Mutating a minibinder against a Sigma-70 family sigma factor

The target is an RNA polymerase sigma factor of the Sigma-70 family, from Hyphomicrobiales.

Target sequence: MIDMSRSGDLQAEIVSLIPALRAFARTFHRNSVDAEDLVQETLTKALANLGQFDPGTRMKSWLFTIMRNTFCTKFRIAKREAPGSKKCVSGSGVELPSQE

Starting binder sequence: MSREERLRELLREVTEAVEETSRELRRLEADADPGEREEVAEIRENHARGSRELIREIRERLAA

In silico complex, binder last:
């Protein structure tokens, strides 16, 4: 049987952070419908990847990274279709401010 | 963690996320085909505006 206690705790934490996700999504989209779609896509990916969440990291940071990567991936797919960029998929270091 | 500490942590994490996103959007704009460049620039500008509004709102909650 699955580990219901730990999975449920993580899911509850994600739910508690939905207001923060909605606020961050509006930095990408003026239209509330588009912003809500981004929130839903972020939640779907976060729940699908709960097993990959590193307890040593902050949940808010992880979720914001997923949202940014989700947004950027949508543009890359629509724009390039063929090349499939991977840089927005990872929540770690891909967009480090190395060029500053 | 106190409410004030939670808001300060949120502000820090949001600010970092905004900066990372801004860099990615600038990279997308630089890589955009000529026909798409204006669209990406508009998205980058919209993100910058929305980010300032979000940070302002968090700061106001900290001040309350």
């Amino acid at each position: 049987m699955i580990d219901m206690s730990r999975s449920g705790d993580l899911q509850a934490e994600i739910v508690s952070l939905i207001p923060a996700l909605r606020a961050f999504a509006r930095t990408f989209h003026r239209n509330s419908v588009d912003a809500e779609d981004l929130v839903q896509e972020t939640l779907t990916k976060a729940l699908a990847n709960l097993g990959q969440f590193d307890p040593g990291t902050r949940m808010k940071s992880w979720l914001f990274t997923i949202m940014r990567n989700t947004f950027c991936t949508k543009f890359r797919i629509a724009k390039r279709e063929a090349p499939g960029s991977k840089k927005c998929v990872s929540g770690s270091g891909v967009e480090l401010p190395s060029q500053e | 963690m106190s409410r004030e500490e939670r808001l300060r942590e949120l502000l820090r994490e949001v600010t970092e996320a905004v900066e990372e996103t801004s860099r990615e959007l600038r990279r997308l704009e630089a890589d955009a085909d000529p026909g798409e460049r204006e669209e990406v620039a508009e998205i980058r500008e919209n993100h910058a505006r929305g980010s300032r509004e979000l940070i302002r709102e968090i700061r106001e909650r900290l001040a309350a």

All structures and binding changes described here come from computation, not from experiment.

Round 1 makes L28V in the starting design, the initial parent, and predicted binding is weaker. Leu28, on the binder's first helix, rests against target Cys72 and Arg76. With valine, the binder has no reliable placement on the target. The shorter side chain may fail to span the gap. The parent stays.

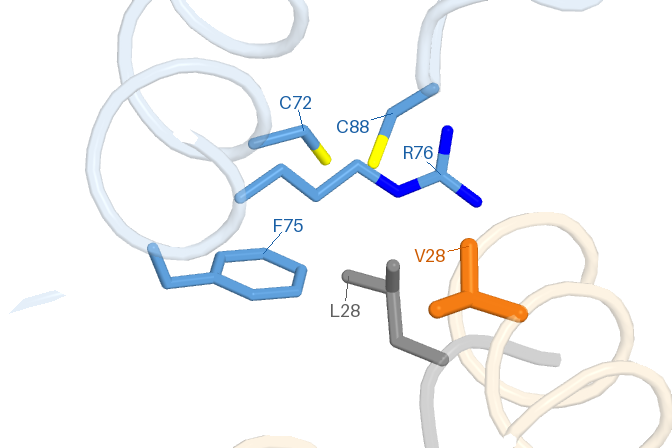
L28V near target Cys72, Phe75 and Arg76, with the old side chain gray, the new one orange and target residues blue. Dashes in these pictures mark polar contacts in a single prediction; a bond that most other predictions lack is treated as absent in the text.

Round 2 tries L28I, and predicted binding is about the same. Isoleucine trades leucine's partners for target Phe75 and Cys88, while binder Glu24 gains a salt bridge to target Arg68. Isoleucine branches near the backbone just as valine does, so size seems the likelier problem in round 1. Leu28 is kept.

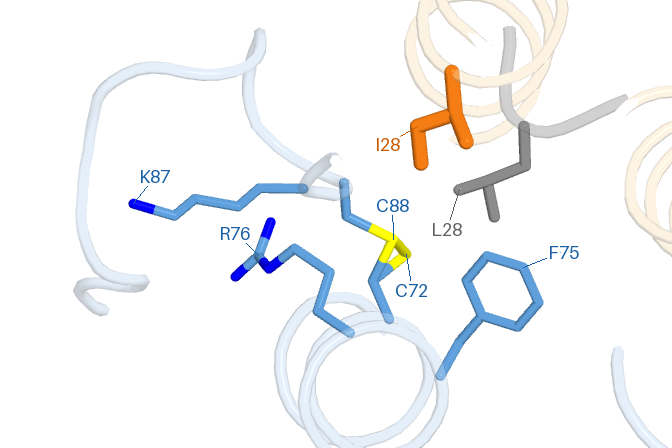
L28I with target Cys72, Phe75, Arg76 and Cys88.

Round 3, E13M+T21R+E24R, is predicted to bind far worse. In the parent's first helix, Glu13 and Glu24 form salt bridges with target Arg58 and Arg76 respectively, and Thr21 lies against target Phe28 and Arg68. The variant cannot be placed with any certainty. Removing acids and adding arginines opposite a basic surface plausibly causes repulsion, though no single mutation can be blamed. All are dropped.

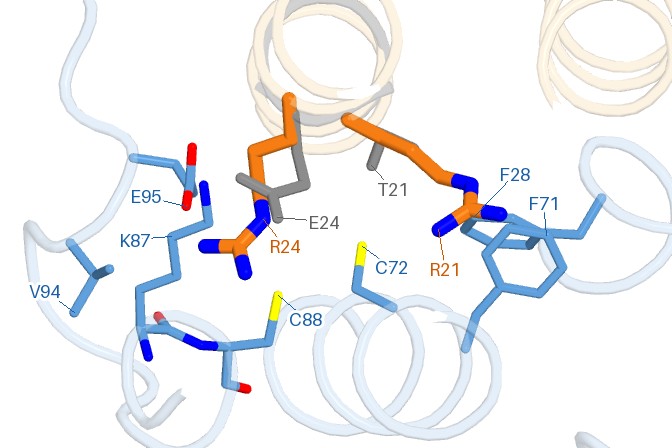
T21R and E24R laid onto the parent's pose, near target Phe28, Phe71 and Cys72.

Round 4 combines V14L+E24Y+L28M, and predicted binding is stronger. The binder shifts on the target. Val14 touched target Phe64, whereas Leu14 reaches Ala23 and Phe24. Tyr24 gives up glutamate's salt bridge to target Arg76 and lies against Arg68, Cys72 and Cys88. Met28 moves from leucine's partners to target Phe75 and Cys88.

Elsewhere, binder Leu10 now meets target Ala20, Ser51 meets Thr27, and Glu53 pairs with Arg30, while binder Glu9 and Arg12 leave target Arg58. Broader nonpolar contact may explain the gain, but the credit belongs to the set. This becomes the parent.

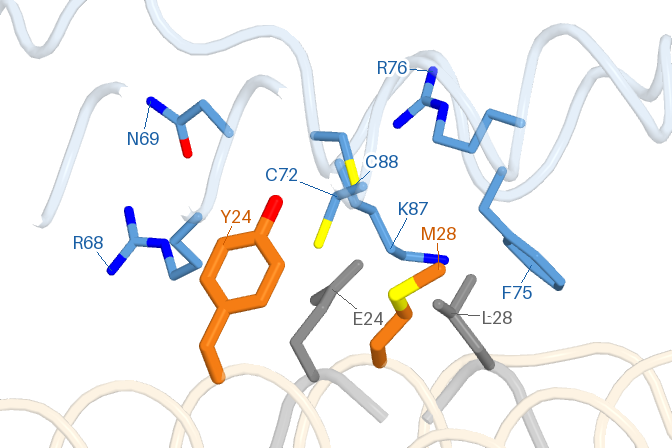
E24Y and L28M with target Arg68, Cys72, Phe75 and Cys88.

Round 5 introduces D33I+E36D+E39D, which weakens predicted binding. Binder position 33, in a loop, makes no lasting contact as either residue. On the second helix, Glu36 grazes target Lys79, and Glu39 forms a salt bridge with it while leaning on Phe75. Neither aspartate keeps those contacts, suggesting that the right charge also needs enough reach. The parent is unchanged.

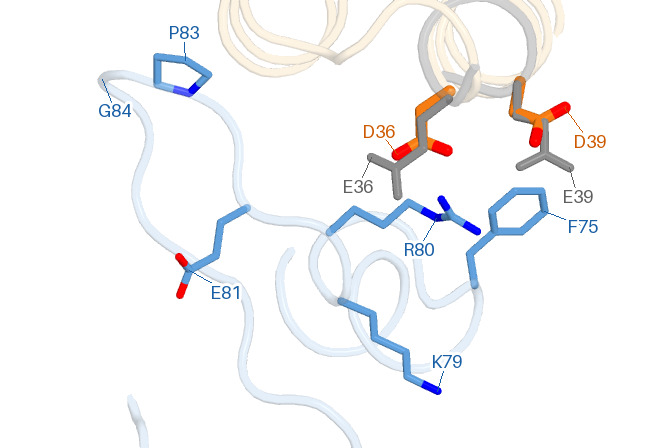
E36D and E39D near target Phe75, Lys79 and Arg80.

With L10E in round 6, the binder is predicted to bind much worse. Leu10 covers target Ala20, and the glutamate variant has no dependable bound arrangement. A carboxylate is costly to remove from water and finds no partner on alanine, which probably explains the loss. Leu10 stays.

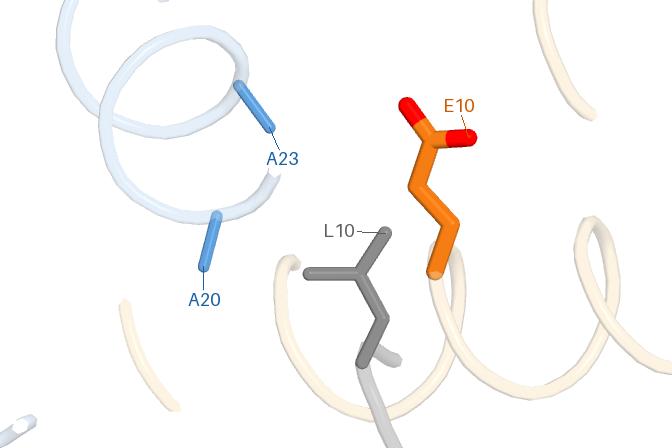
L10E beside target Ala20 and Ala23.

Round 7 tests S2T+E13D+H47F, leaving predicted binding essentially level. Binder position 2 remains clear of the target. Asp13 keeps glutamate's salt bridge to target Lys60 and adds one to Arg58. Phe47 retains histidine's contacts with target Thr27 and Phe28 and also reaches Phe24, but binder Glu53 loses target Arg30. Gains and losses may cancel, and the set is not adopted.

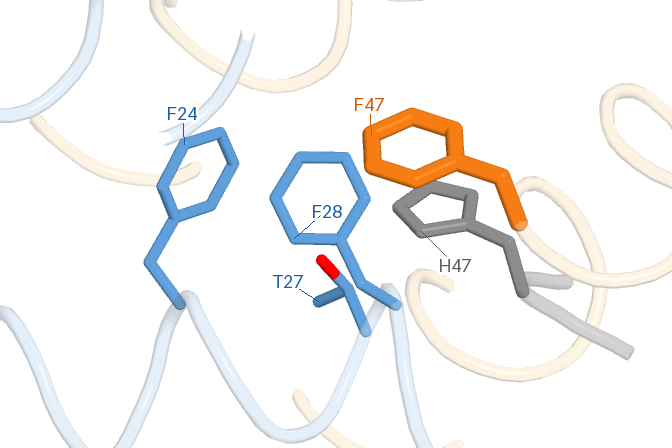
H47F with target Phe24, Thr27 and Phe28.

Round 8, E36K+E39D+S51T, is predicted to bind worse. Lys36 lies against target Arg80 instead of Lys79, bringing like charges together. Asp39 again loses target Phe75 and Lys79, and Thr51 only brushes target Thr27, where serine sat snugly. E39D is shared with round 5, which makes it a suspect, although it is not tested alone. The parent stands.

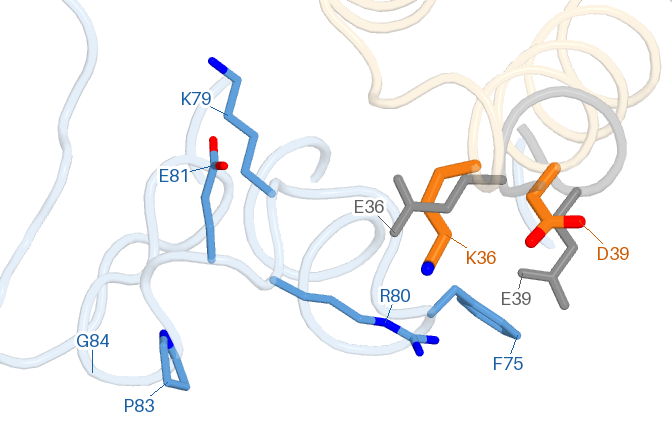
E36K and E39D near target Phe75, Lys79 and Arg80.

In round 9, I43F gives weaker predicted binding. Ile43, on the binder's second helix, nestles against target Phe71 and Phe75. Phenylalanine keeps only a glancing contact with Phe71, and binder Arg12 ends up near the like charge of target Arg58. The rigid ring apparently fits this aromatic patch less well than a compact aliphatic side chain. Ile43 is retained.

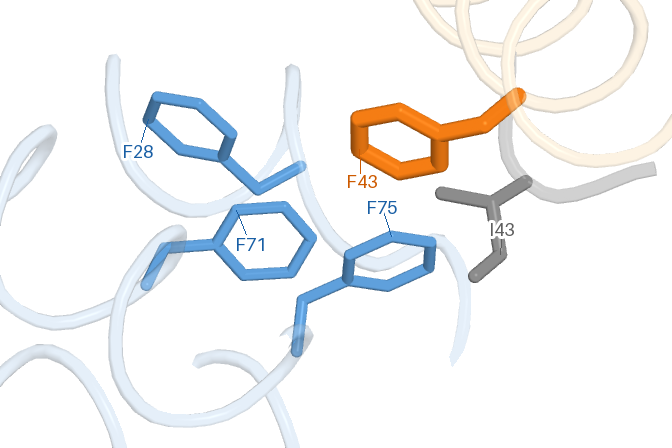
I43F with target Phe28, Phe71 and Phe75.

Round 10 makes E16K+A17Q+S51E, and predicted binding weakens. Lys16 forfeits glutamate's salt bridge to target Arg58. Gln17 keeps alanine's contacts with target Phe24 and Phe64 and adds a hydrogen bond to Arg68, while Glu51 has little of serine's contact with target Thr27. Target Lys60 switches from binder Glu13 to Glu9, and binder Leu10 picks up target Leu17 and Lys60. The new contacts seem not to repay the lost ones, and nothing carries forward.

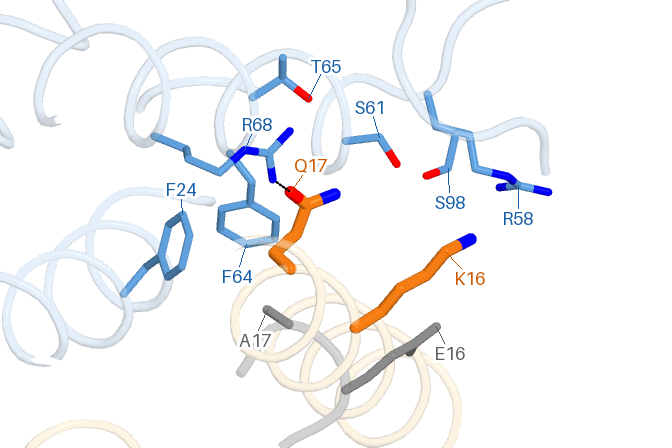
A17Q and E16K with target Phe24, Arg58, Phe64 and Arg68.

For round 11, E13D+T21L+H47T, predicted binding is far weaker. The parent has Glu13 on target Lys60, Thr21 on Phe28 and Arg68, and His47 on Thr27 and Phe28. The variant finds no convincing position. Since E13D was tolerated in round 7, suspicion falls on the other mutations, which both alter the fit around target Phe28. The parent is kept.

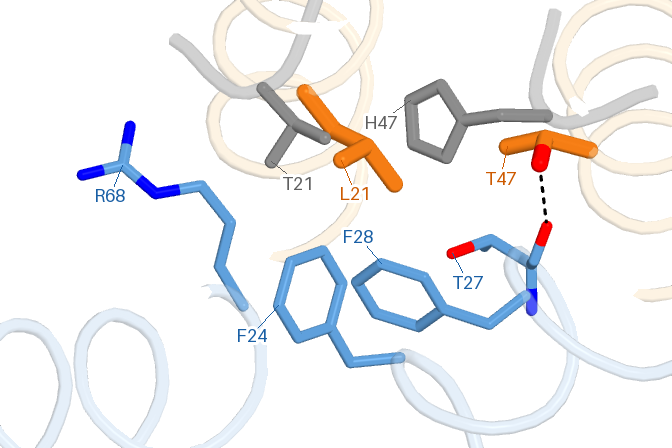
T21L and H47T around target Phe24, Thr27, Phe28 and Arg68.

Round 12 brings E9Q+L10R+S51E and is predicted to bind far worse. Binder Glu9 has no regular partner in the parent, while Leu10 and Ser51 meet target Ala20 and Thr27 respectively. No trustworthy complex emerges for the variant. As in round 6, a charge replaces Leu10, consistent with a need for a nonpolar residue there, though the other mutations may contribute. The set is discarded.

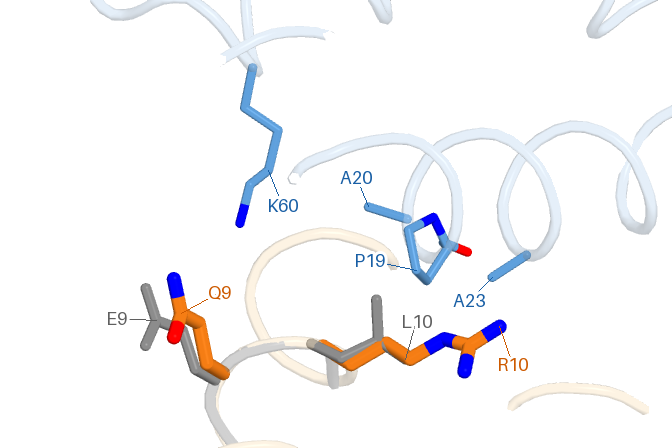
L10R and E9Q laid onto the parent's pose, near target Ala20, Ala23 and Lys60.

Round 13 tries Y24M, and predicted binding is probably weaker. Methionine holds on to target Arg68 but loses tyrosine's contacts with Cys72 and Cys88, and the bridge from binder Glu53 to target Arg30 disappears. A broad ring may cover this surface better than a slender chain. Tyr24 stays.

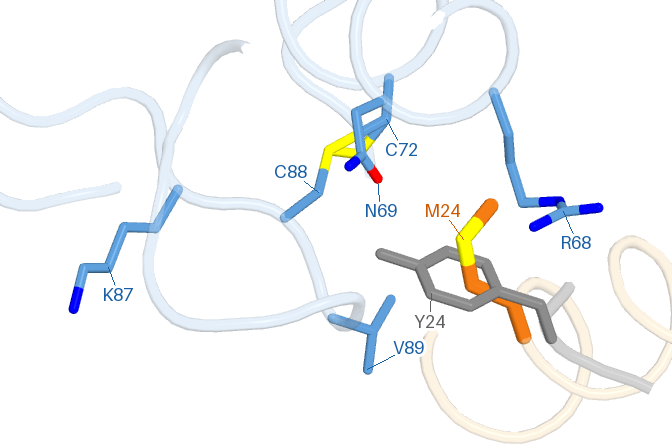
Y24M with target Arg68, Cys72 and Cys88.

Round 14 takes E13D alone, and it is predicted to bind better. Aspartate, like glutamate, lies against target Lys60 and forms a salt bridge, while binder Glu53 loses target Arg30. These contacts do not explain the gain. The result does suggest that the accompanying mutations masked a benefit in round 7. The Asp13 variant becomes the parent.

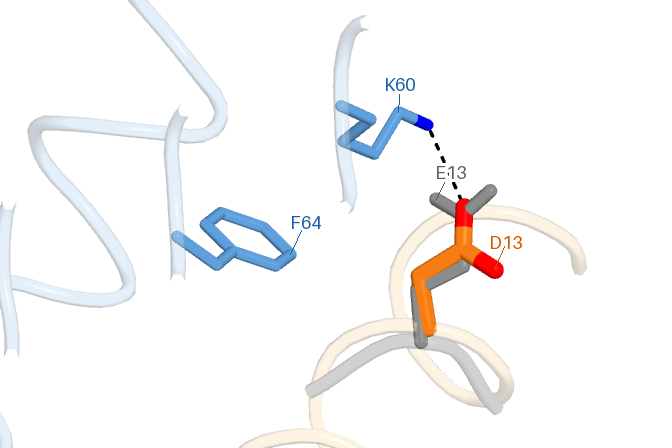
E13D beside target Lys60 and Phe64.

In round 15, G50N strengthens predicted binding. Gly50, on the binder's second helix, hardly reaches target Arg26 and Thr27. Asparagine settles against Thr27 and hydrogen-bonds to its backbone and to target Arg30. Binder Glu53 also regains Arg30, Leu10 adds target Ala23, and Leu54 adds target Arg26. An amide can both donate and accept hydrogen bonds, which likely suits this polar spot at the end of a target helix. Asn50 joins the parent.

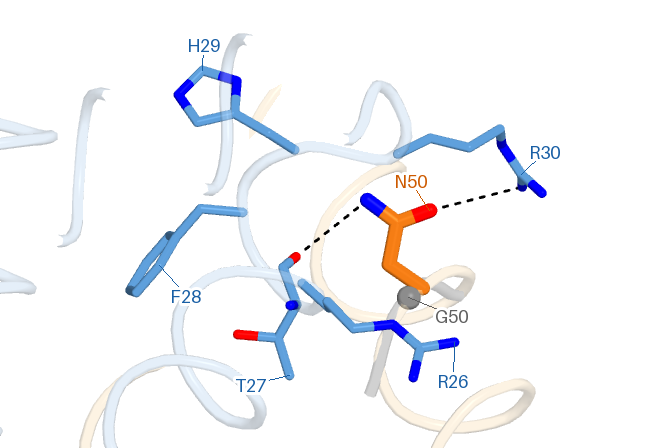
G50N with target Arg26, Thr27 and Arg30.

Round 16 makes S22T, with no appreciable change in predicted binding. Neither serine nor threonine at this position on the binder's first helix engages the target, so the extra methyl group presumably has nothing to act on. Ser22 remains.

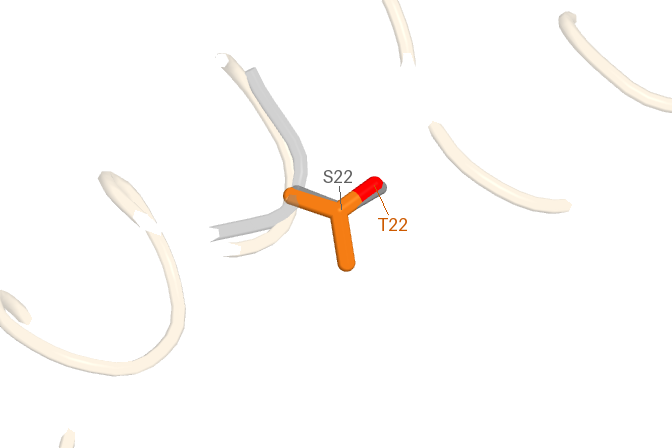
S22T, with no target residue close enough to be drawn.

The best design is the round 15 parent, carrying E13D+V14L+E24Y+L28M+G50N. It is predicted to bind far better than the starting design, and its interface is modelled with confidence.

Final binder sequence: MSREERLRELLRDLTEAVEETSRYLRRMEADADPGEREEVAEIRENHARNSRELIREIRERLAA

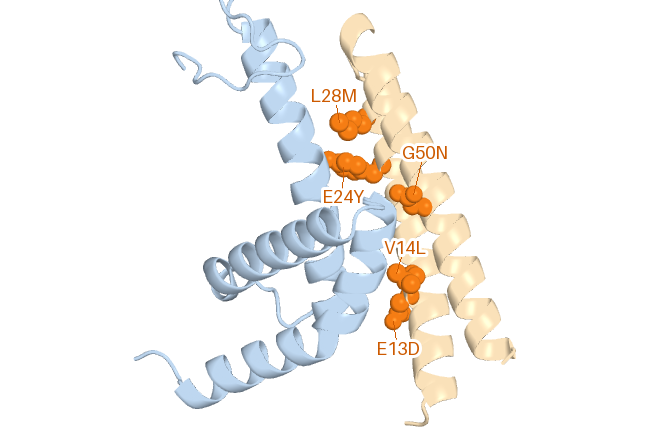
The final complex, with the target pale blue, the binder pale orange and the side chains that differ from the start as orange spheres.

Against this target, the predictions favor close-fitting, largely nonpolar contact bordered by acids. On the binder's first helix, Leu10, Leu14 and Ala17 cover target Ala20, Ala23, Phe24 and Phe64. A broad ring at 24 appears to suit target Arg68 and Cys72, and position 28 seems to need more bulk than valine near target Phe75 and Arg76. On the second helix, Ile43 fits target Phe71 and Phe75, while His47 joins Thr21 from the first helix around target Phe28.

At the polar edges, the predictions favor asparagine at binder position 50, for the backbone of target Thr27 and for Arg30, and acids of suitable length: aspartate at 13 for target Lys60 and, less certainly, glutamate at 39 for Lys79. Binder Glu9, Glu53 and Glu57 also pair with target Lys60, Arg30 and Arg26 respectively, though their contributions are not isolated.

The predictions argue against charge at binder position 10, valine at 28 and phenylalanine at 43. On the evidence of combined mutations only, they also discourage enlarging Thr21, shortening Glu39, and turning acids into bases opposite the target's arginines and lysines.